# Minibinder variants against a Streptomyces tetratricopeptide repeat protein

The target was a tetratricopeptide repeat protein from Streptomyces, possibly a single domain of it.

Target sequence: MRVHRSGCRPRTMGEAFRKEGVDLQGAERCFTESVHLFRSVGDDYGLSGALGNLGILWRQQGLLRESTRNLAAAEDIFRSLTLERALAWTLREQAVISRHHGEYTSALSELDEAAALFATNDEPRGMA

Starting binder sequence: MKLKEYIEKNLSLLEAYKNSTDKEEKEKLVRNVRKTLYHIELIINGEPFEGFGDEDFDEDFDDF

This is the structural model for those sequences.
């Protein structure tokens, strides 16, 4: 699946890193050390972004438990800071994971909330 | 700047933070780490995605 039709996917972080000569371990280290930094200084804004990127990276590698944990933490932060567009993106990633687990009701609920948030924030692409 | 360069820059900033003893310098390094992550997200996703790059916020990111 790594080179499977996903060549049309804008979120194939691992493929982008290899194409530019960045290994996945370096990228993972970059994000995990950033998480530690932001957590240590109480920068919730930076923390949520770093956790979101880690969640996406691990989902693309099939590490769904790690991705779920990071996306849940990012969700909590985005809600507390009222970062609605970022929250909408997080919900869409969570829905992908819910669908993989056969939790279709949860996936639909997550997508419904994401769509509402995108509509409220005038997202021009309506990001599915 | 390319994705590899932003990753390397971010790791360099993190190392500088660990070695710094100046509070003002450390605060600047934290802001630069945030900005570097914003650029990485932009390259990978084609648009700001997370809280430090959301276009709806009144920040410098709107210039990108």
């Amino acid at each position: 699946m790594r080179v499977h039709r996903s060549g049309c996917r804008p979120r194939t972080m691992g493929e982008a890193f290899r194409k530019e000569g960045v290994d996945l371990q370096g990228a993972e280290r970059c994000f995990t050390e950033s998480v530690h930094l932001f957590r240590s200084v109480g920068d919730d804004y930076g923390l949520s972004g770093a956790l979101g990127n880690l969640g996406i990276l691990w989902r693309q590698q099939g590490l769904l438990r790690e991705s779920t944990r990071n996306l849940a933490a990012a969700e909590d932060i985005f809600r507390s800071l009222t970062l609605e567009r970022a929250l909408a993106w997080t919900l869409r990633e969570q829905a992908v994971i819910s669908r993989h687990h056969g939790e279709y009701t949860s996936a639909l609920s997550e997508l419904d909330e994401a769509a509402a948030l995108f509509a409220t924030n005038d997202e021009p692409r309506g990001m599915a | 700047m390319k994705l590899k360069e932003y990753i390397e820059k971010n790791l360099s900033l993190l190392e500088a933070y660990k070695n710094s003893t100046d509070k003002e310098e450390k605060e600047k390094l934290v802001r630069n780490v945030r900005k570097t992550l914003y650029h990485i997200e932009l390259i990978i996703n084609g648009e700001p995605f997370e809280g430090f790059g959301d276009e709806d916020f009144d920040e410098d990111f709107d210039d990108f």

All structures and binding outcomes described here came from computation, and none was measured.

1. For the isoleucine 7 to methionine variant, predicted affinity held steady. In the binder's first helix, Ile7 touched target Val22, Ala27 and Cys30. The more flexible methionine kept the last two and exchanged Val22 for Asp23 and Gly26, apparently an even trade. The starting design remained the running best.

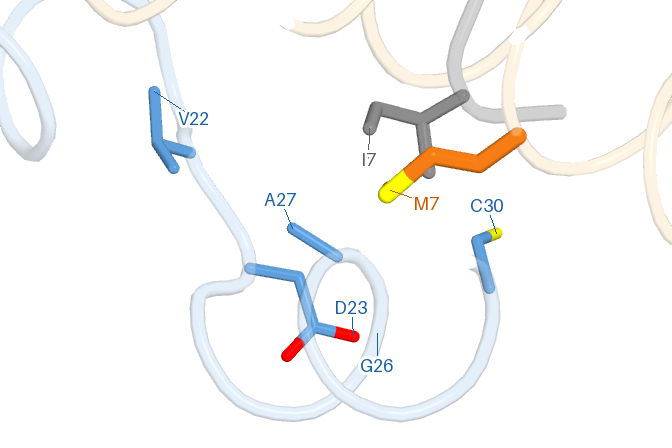
Isoleucine 7 to methionine near target Val22, Asp23, Gly26, Ala27 and Cys30, with the old side chain gray, the new one orange and target residues blue. These views use one predicted model apiece and draw its polar contacts as dashes; only those that persist from model to model count as bonds in the text.

2. Versus the running best, the leucine 37 to phenylalanine variant was predicted to bind equally well. In the binder's second helix, Leu37 lay against target Phe31 and Phe38. The ring kept Phe31 and reached Ser34, Gly49 and Ala50, but lost Phe38, as did binder Val30. The site seemed to accept extra bulk without rewarding it, and leucine stayed.

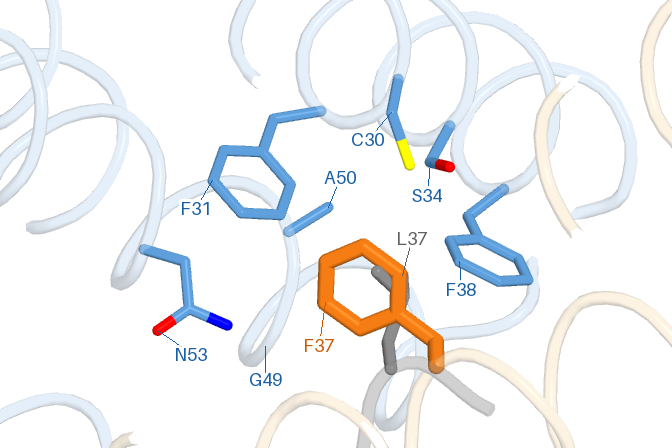
Leucine 37 to phenylalanine, with target Phe31, Ser34, Phe38, Gly49 and Ala50.

3. The isoleucine 44 to leucine variant's modelled grip was no tighter or looser than before. Late in the second helix, both isomers met target Met13 and Phe17, suggesting that their branching mattered little. The edit was not kept.

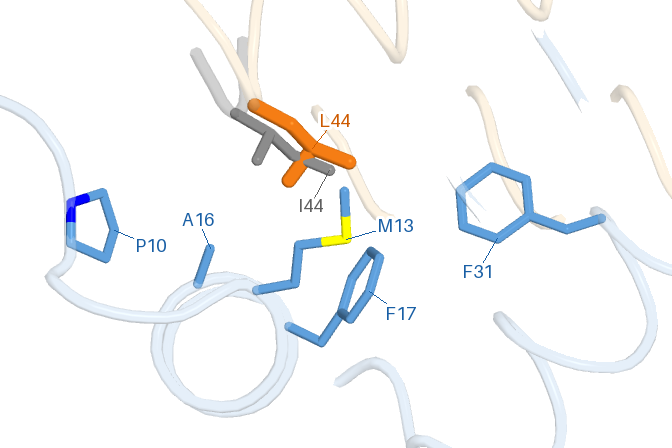
Isoleucine 44 to leucine, with target Met13, Ala16 and Phe17.

4. Computed affinity following the edit of asparagine 45 to phenylalanine turned out higher. Asn45, in the second helix, only grazed target Pro10, whereas the ring contacted Ala16, Asn53, Ile56 and Leu57. Binder Ile44 also gained a backbone hydrogen bond to target Phe17. Covering a largely nonpolar patch probably supplied the benefit, and this variant became the running best.

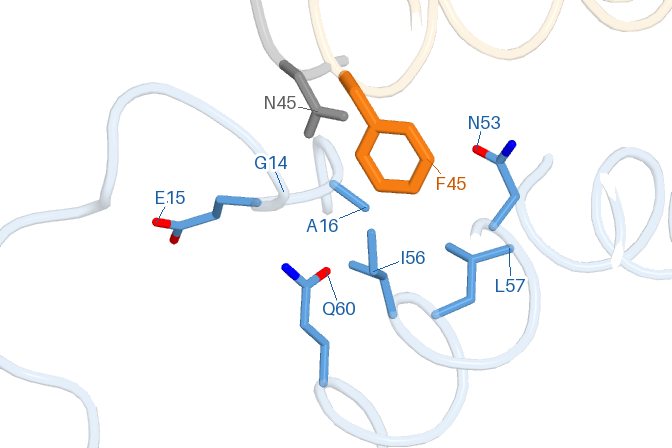
Asparagine 45 to phenylalanine, with target Ala16, Asn53, Ile56 and Leu57.

5. For the tyrosine 17 to phenylalanine variant, expected affinity stayed level. Either ring, projecting from the first helix, rested against target Leu37 and Val41, so the hydroxyl appeared dispensable. Tyrosine was retained.

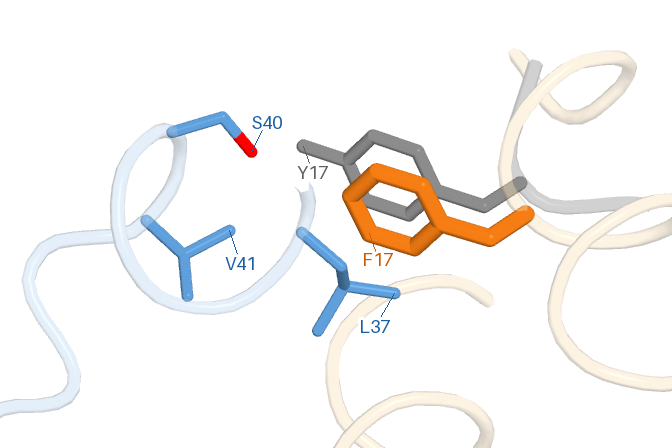
Tyrosine 17 to phenylalanine, with target Leu37, Ser40 and Val41.

6. Against the running best, the isoleucine 44 to phenylalanine variant was predicted to be the weaker binder. Ile44 had touched target Ala16 and Leu24 and formed the backbone hydrogen bond to Phe17. The ring met Met13, Ala16 and Phe17 but lost Leu24 and that bond, while binder Phe45 lost target Ala16 and Leu57. Since leucine had been tolerated earlier, the larger ring may have crowded its neighbor. The edit was dropped.

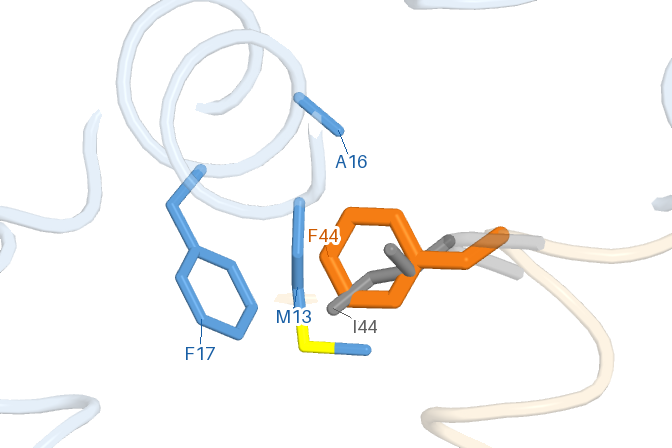
Isoleucine 44 to phenylalanine, with the old binder laid onto the new pose beside target Met13, Ala16 and Phe17.

7. The arginine 34 to asparagine variant's predicted grip was looser than before. From the second helix, Arg34 touched target Phe38 and formed a salt bridge with Asp43. Asparagine still reached both, but offered Asp43 only a neutral hydrogen bond. Losing the charge pair was the likely cost, and arginine stayed.

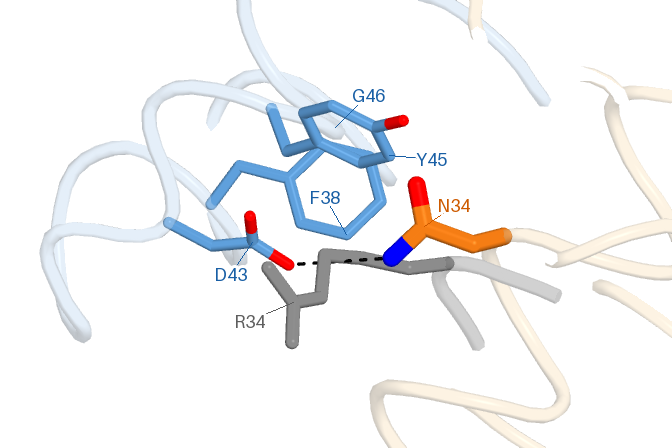
Arginine 34 to asparagine, with target Phe38, Asp43, Tyr45 and Gly46.

8. Modelled affinity following the edit of glutamate 47 to phenylalanine came out higher. In the loop after the binder's second helix, Glu47 lay against target Met13. Phenylalanine kept that contact and added Trp89, and an aromatic ring plausibly suited these nonpolar partners better than a carboxylate. The gain came although binder Ile44 lost its backbone hydrogen bond. This variant became the running best.

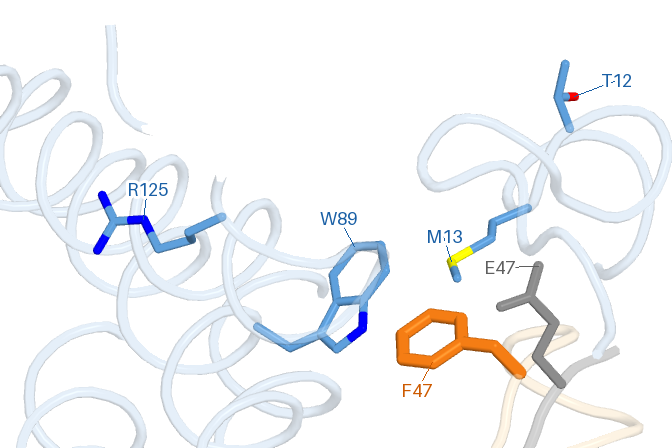
Glutamate 47 to phenylalanine, with target Met13 and Trp89.

9. For the leucine 37 to isoleucine variant, computed affinity was essentially unchanged. Leucine touched target Cys30, Phe31 and Phe38, while isoleucine touched Phe31 and Ser34. As with phenylalanine, another sizable hydrophobic residue seemed adequate despite the shifted contacts. Leucine was retained.

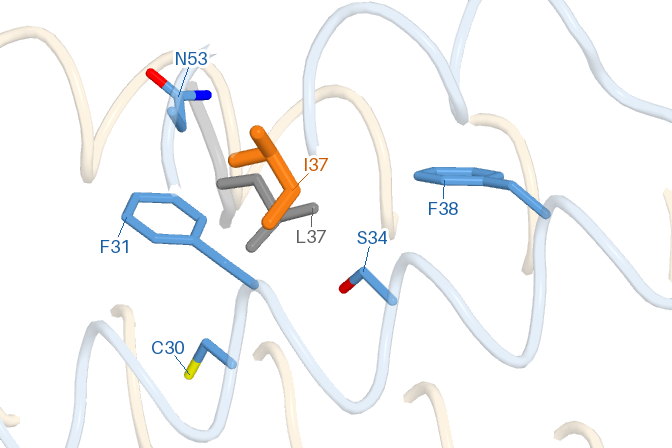
Leucine 37 to isoleucine, with target Cys30, Phe31, Ser34 and Phe38.

10. Versus the running best, which now carried Phe45 and Phe47, the isoleucine 7 to methionine variant was predicted to be the stronger binder. Both side chains met target Asp23, Gly26, Ala27 and Cys30, so local contacts did not explain the gain. Elsewhere, binder Val30, Arg34 and Glu41 picked up target Asp43, Tyr45 and Asn53, respectively. Having been neutral in the starting design, the edit may have depended on its background. It was carried forward.

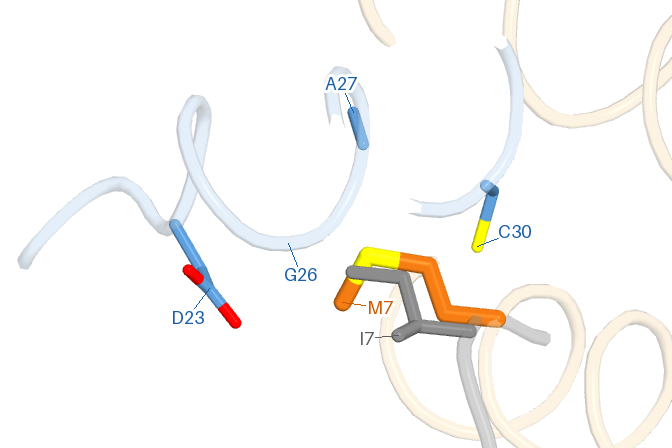
Isoleucine 7 to methionine, with target Asp23, Gly26, Ala27 and Cys30.

11. The asparagine 32 to leucine variant's expected grip was much the same as before. Neither residue at this second-helix position made lasting contact with the target, so the added hydrophobicity presumably had no partner. The edit was not kept.

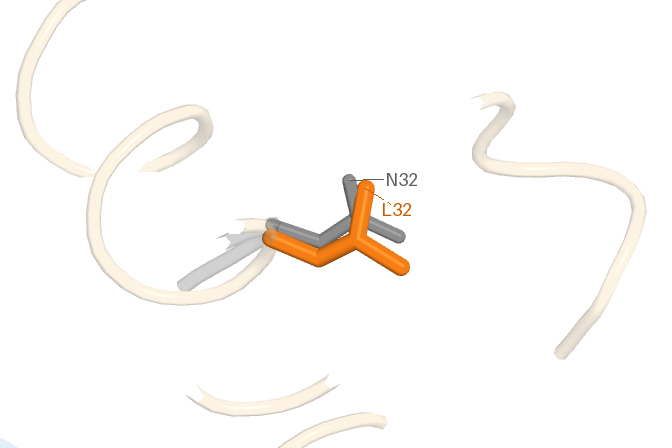
Asparagine 32 to leucine, with no target residue close enough to be drawn.

12. Predicted affinity following the edit of aspartate 54 to glutamate turned out unchanged. This binder loop position engaged the target with neither side chain, and the edit preserved the charge. Aspartate stayed.

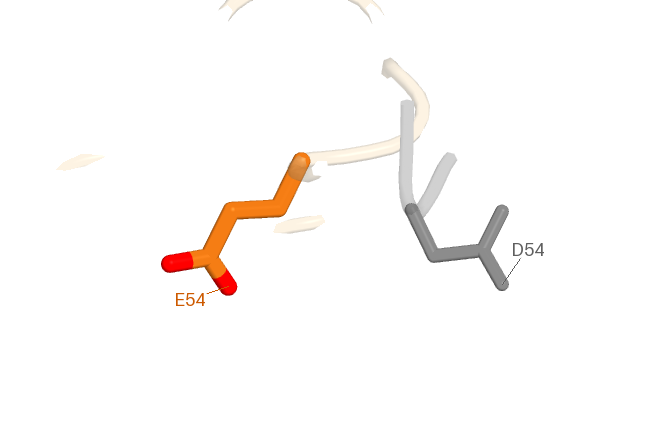
Aspartate 54 to glutamate, with no target residue near enough to be shown.

13. For the phenylalanine 49 to isoleucine variant, modelled affinity declined. Phe49, in the binder's loop, spanned target Ile56 and Trp89. Isoleucine kept Ile56 and met Gly52 and Asn53 but no longer reached Trp89, and binder Phe45 lost target Met13. The aromatic pairing with tryptophan was probably worth more than the new contacts, and the edit was discarded.

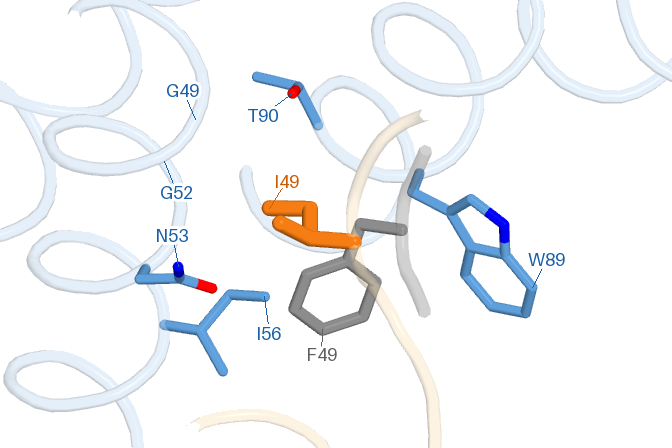
Phenylalanine 49 to isoleucine, with target Gly52, Asn53, Ile56 and Trp89.

14. Compared with the running best, the leucine 37 to alanine variant was expected to bind more weakly. Leucine filled the space among target Cys30, Phe31, Ser34 and Phe38, whereas alanine only brushed Phe31. Given that phenylalanine and isoleucine were tolerated, the position seemed to need hydrophobic volume more than a particular shape. Leucine was kept.

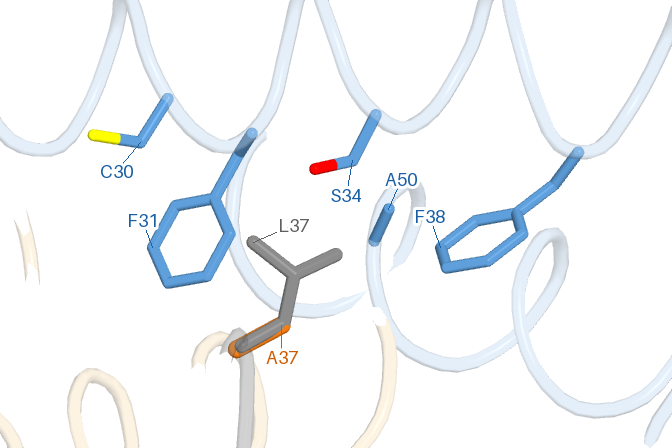
Leucine 37 to alanine, with target Cys30, Phe31, Ser34 and Phe38.

15. The valine 33 to glutamine variant's computed grip was far looser than before. Val33, in the second helix, sat against target Leu37 and Phe38. Glutamine kept both and added a hydrogen bond to Ser34, while binder Glu50 lost its salt bridge with target Arg85. The new bond may not have repaid the cost of placing a longer, polar side chain in a hydrophobic site. The edit was dropped.

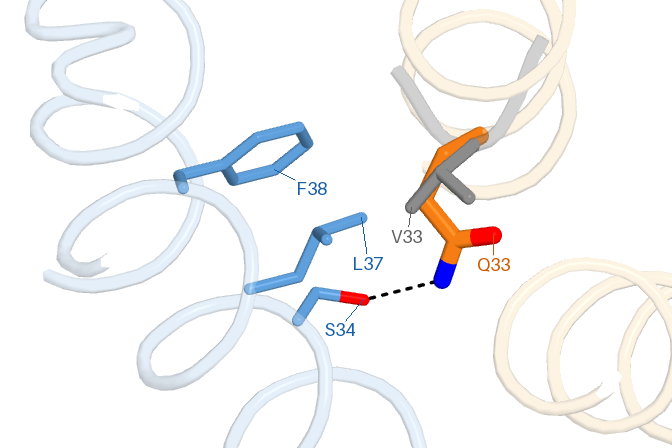
Valine 33 to glutamine, with target Ser34, Leu37 and Phe38.

16. Expected affinity following the edit of phenylalanine 45 to leucine turned out far lower. The ring bridged target Met13, Ile56 and Leu57, but leucine held only Ile56. Together with the earlier gain over asparagine, this suggested that the site required a broad ring as well as hydrophobicity. Phenylalanine stayed.

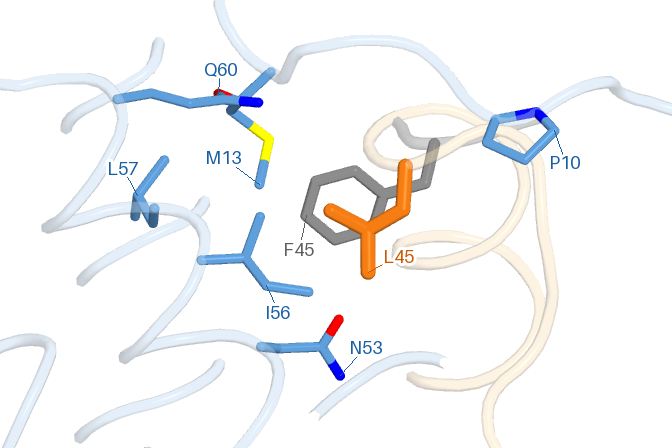
Phenylalanine 45 to leucine, with target Met13, Ile56 and Leu57.

17. For the valine 30 to tyrosine variant, predicted affinity fell steeply. In the second helix, Val30 touched target Leu37, Phe38, Val41 and Asp43. Tyrosine kept them all and added a hydrogen bond to Asp43. However, binder Val33 lost target Phe38, and binder Arg34 lost target Tyr45 and Gly46, suggesting that the bulky ring displaced its neighbors. The edit was not kept.

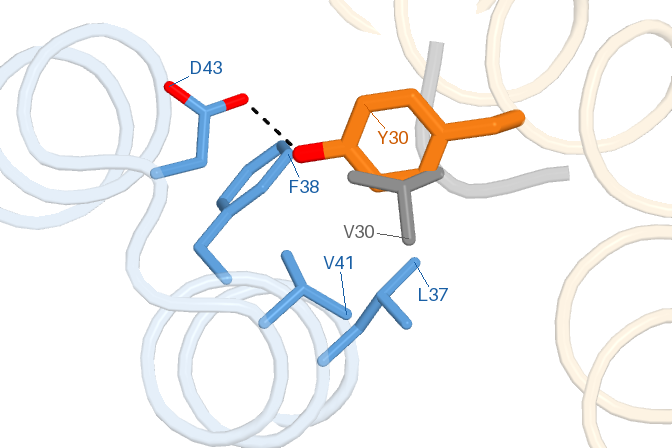
Valine 30 to tyrosine, with target Leu37, Phe38, Val41 and Asp43.

The best design overall was variant 10, which combined isoleucine 7 to methionine, asparagine 45 to phenylalanine and glutamate 47 to phenylalanine. It was predicted to bind far better than the starting design, and its interface was modelled with confidence.

Final binder sequence: MKLKEYMEKNLSLLEAYKNSTDKEEKEKLVRNVRKTLYHIELIIFGFPFEGFGDEDFDEDFDDF

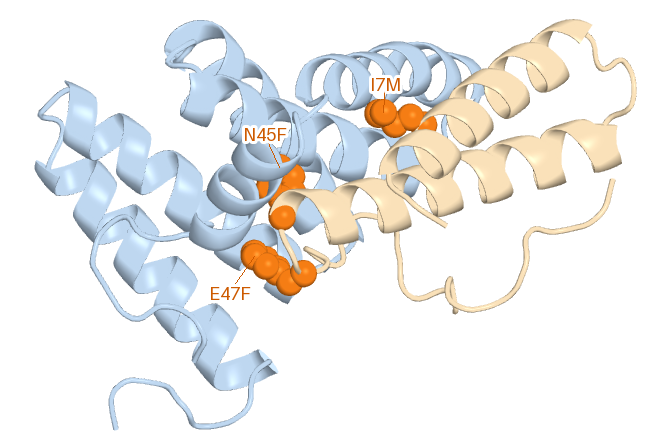
The whole final complex, with the target pale blue, the binder pale orange and side chains that differ from the start as orange spheres.

The predictions favored a largely hydrophobic interface with side chains sized to each site. They favored aromatic rings at binder position 45, against target Met13, Ile56 and Leu57, and at positions 47 and 49, against target Trp89. Compact valines suited binder positions 30 and 33, beside target Leu37 and Phe38. Binder position 37 called for a sizable hydrophobic residue against target Phe31, and position 44 for an aliphatic one near target Phe17. Binder Arg34 supplied a useful positive charge opposite target Asp43, and Met7 was preferred once Phe45 and Phe47 were present.

The predictions disfavored rings at binder positions 30 and 44, glutamine at 33, loss of the charge at 34, alanine at 37 and aliphatic replacements at 45 and 49. New hydrogen bonds did not rescue side chains that seemed to fit poorly, and the edits away from the interface brought no predicted gain.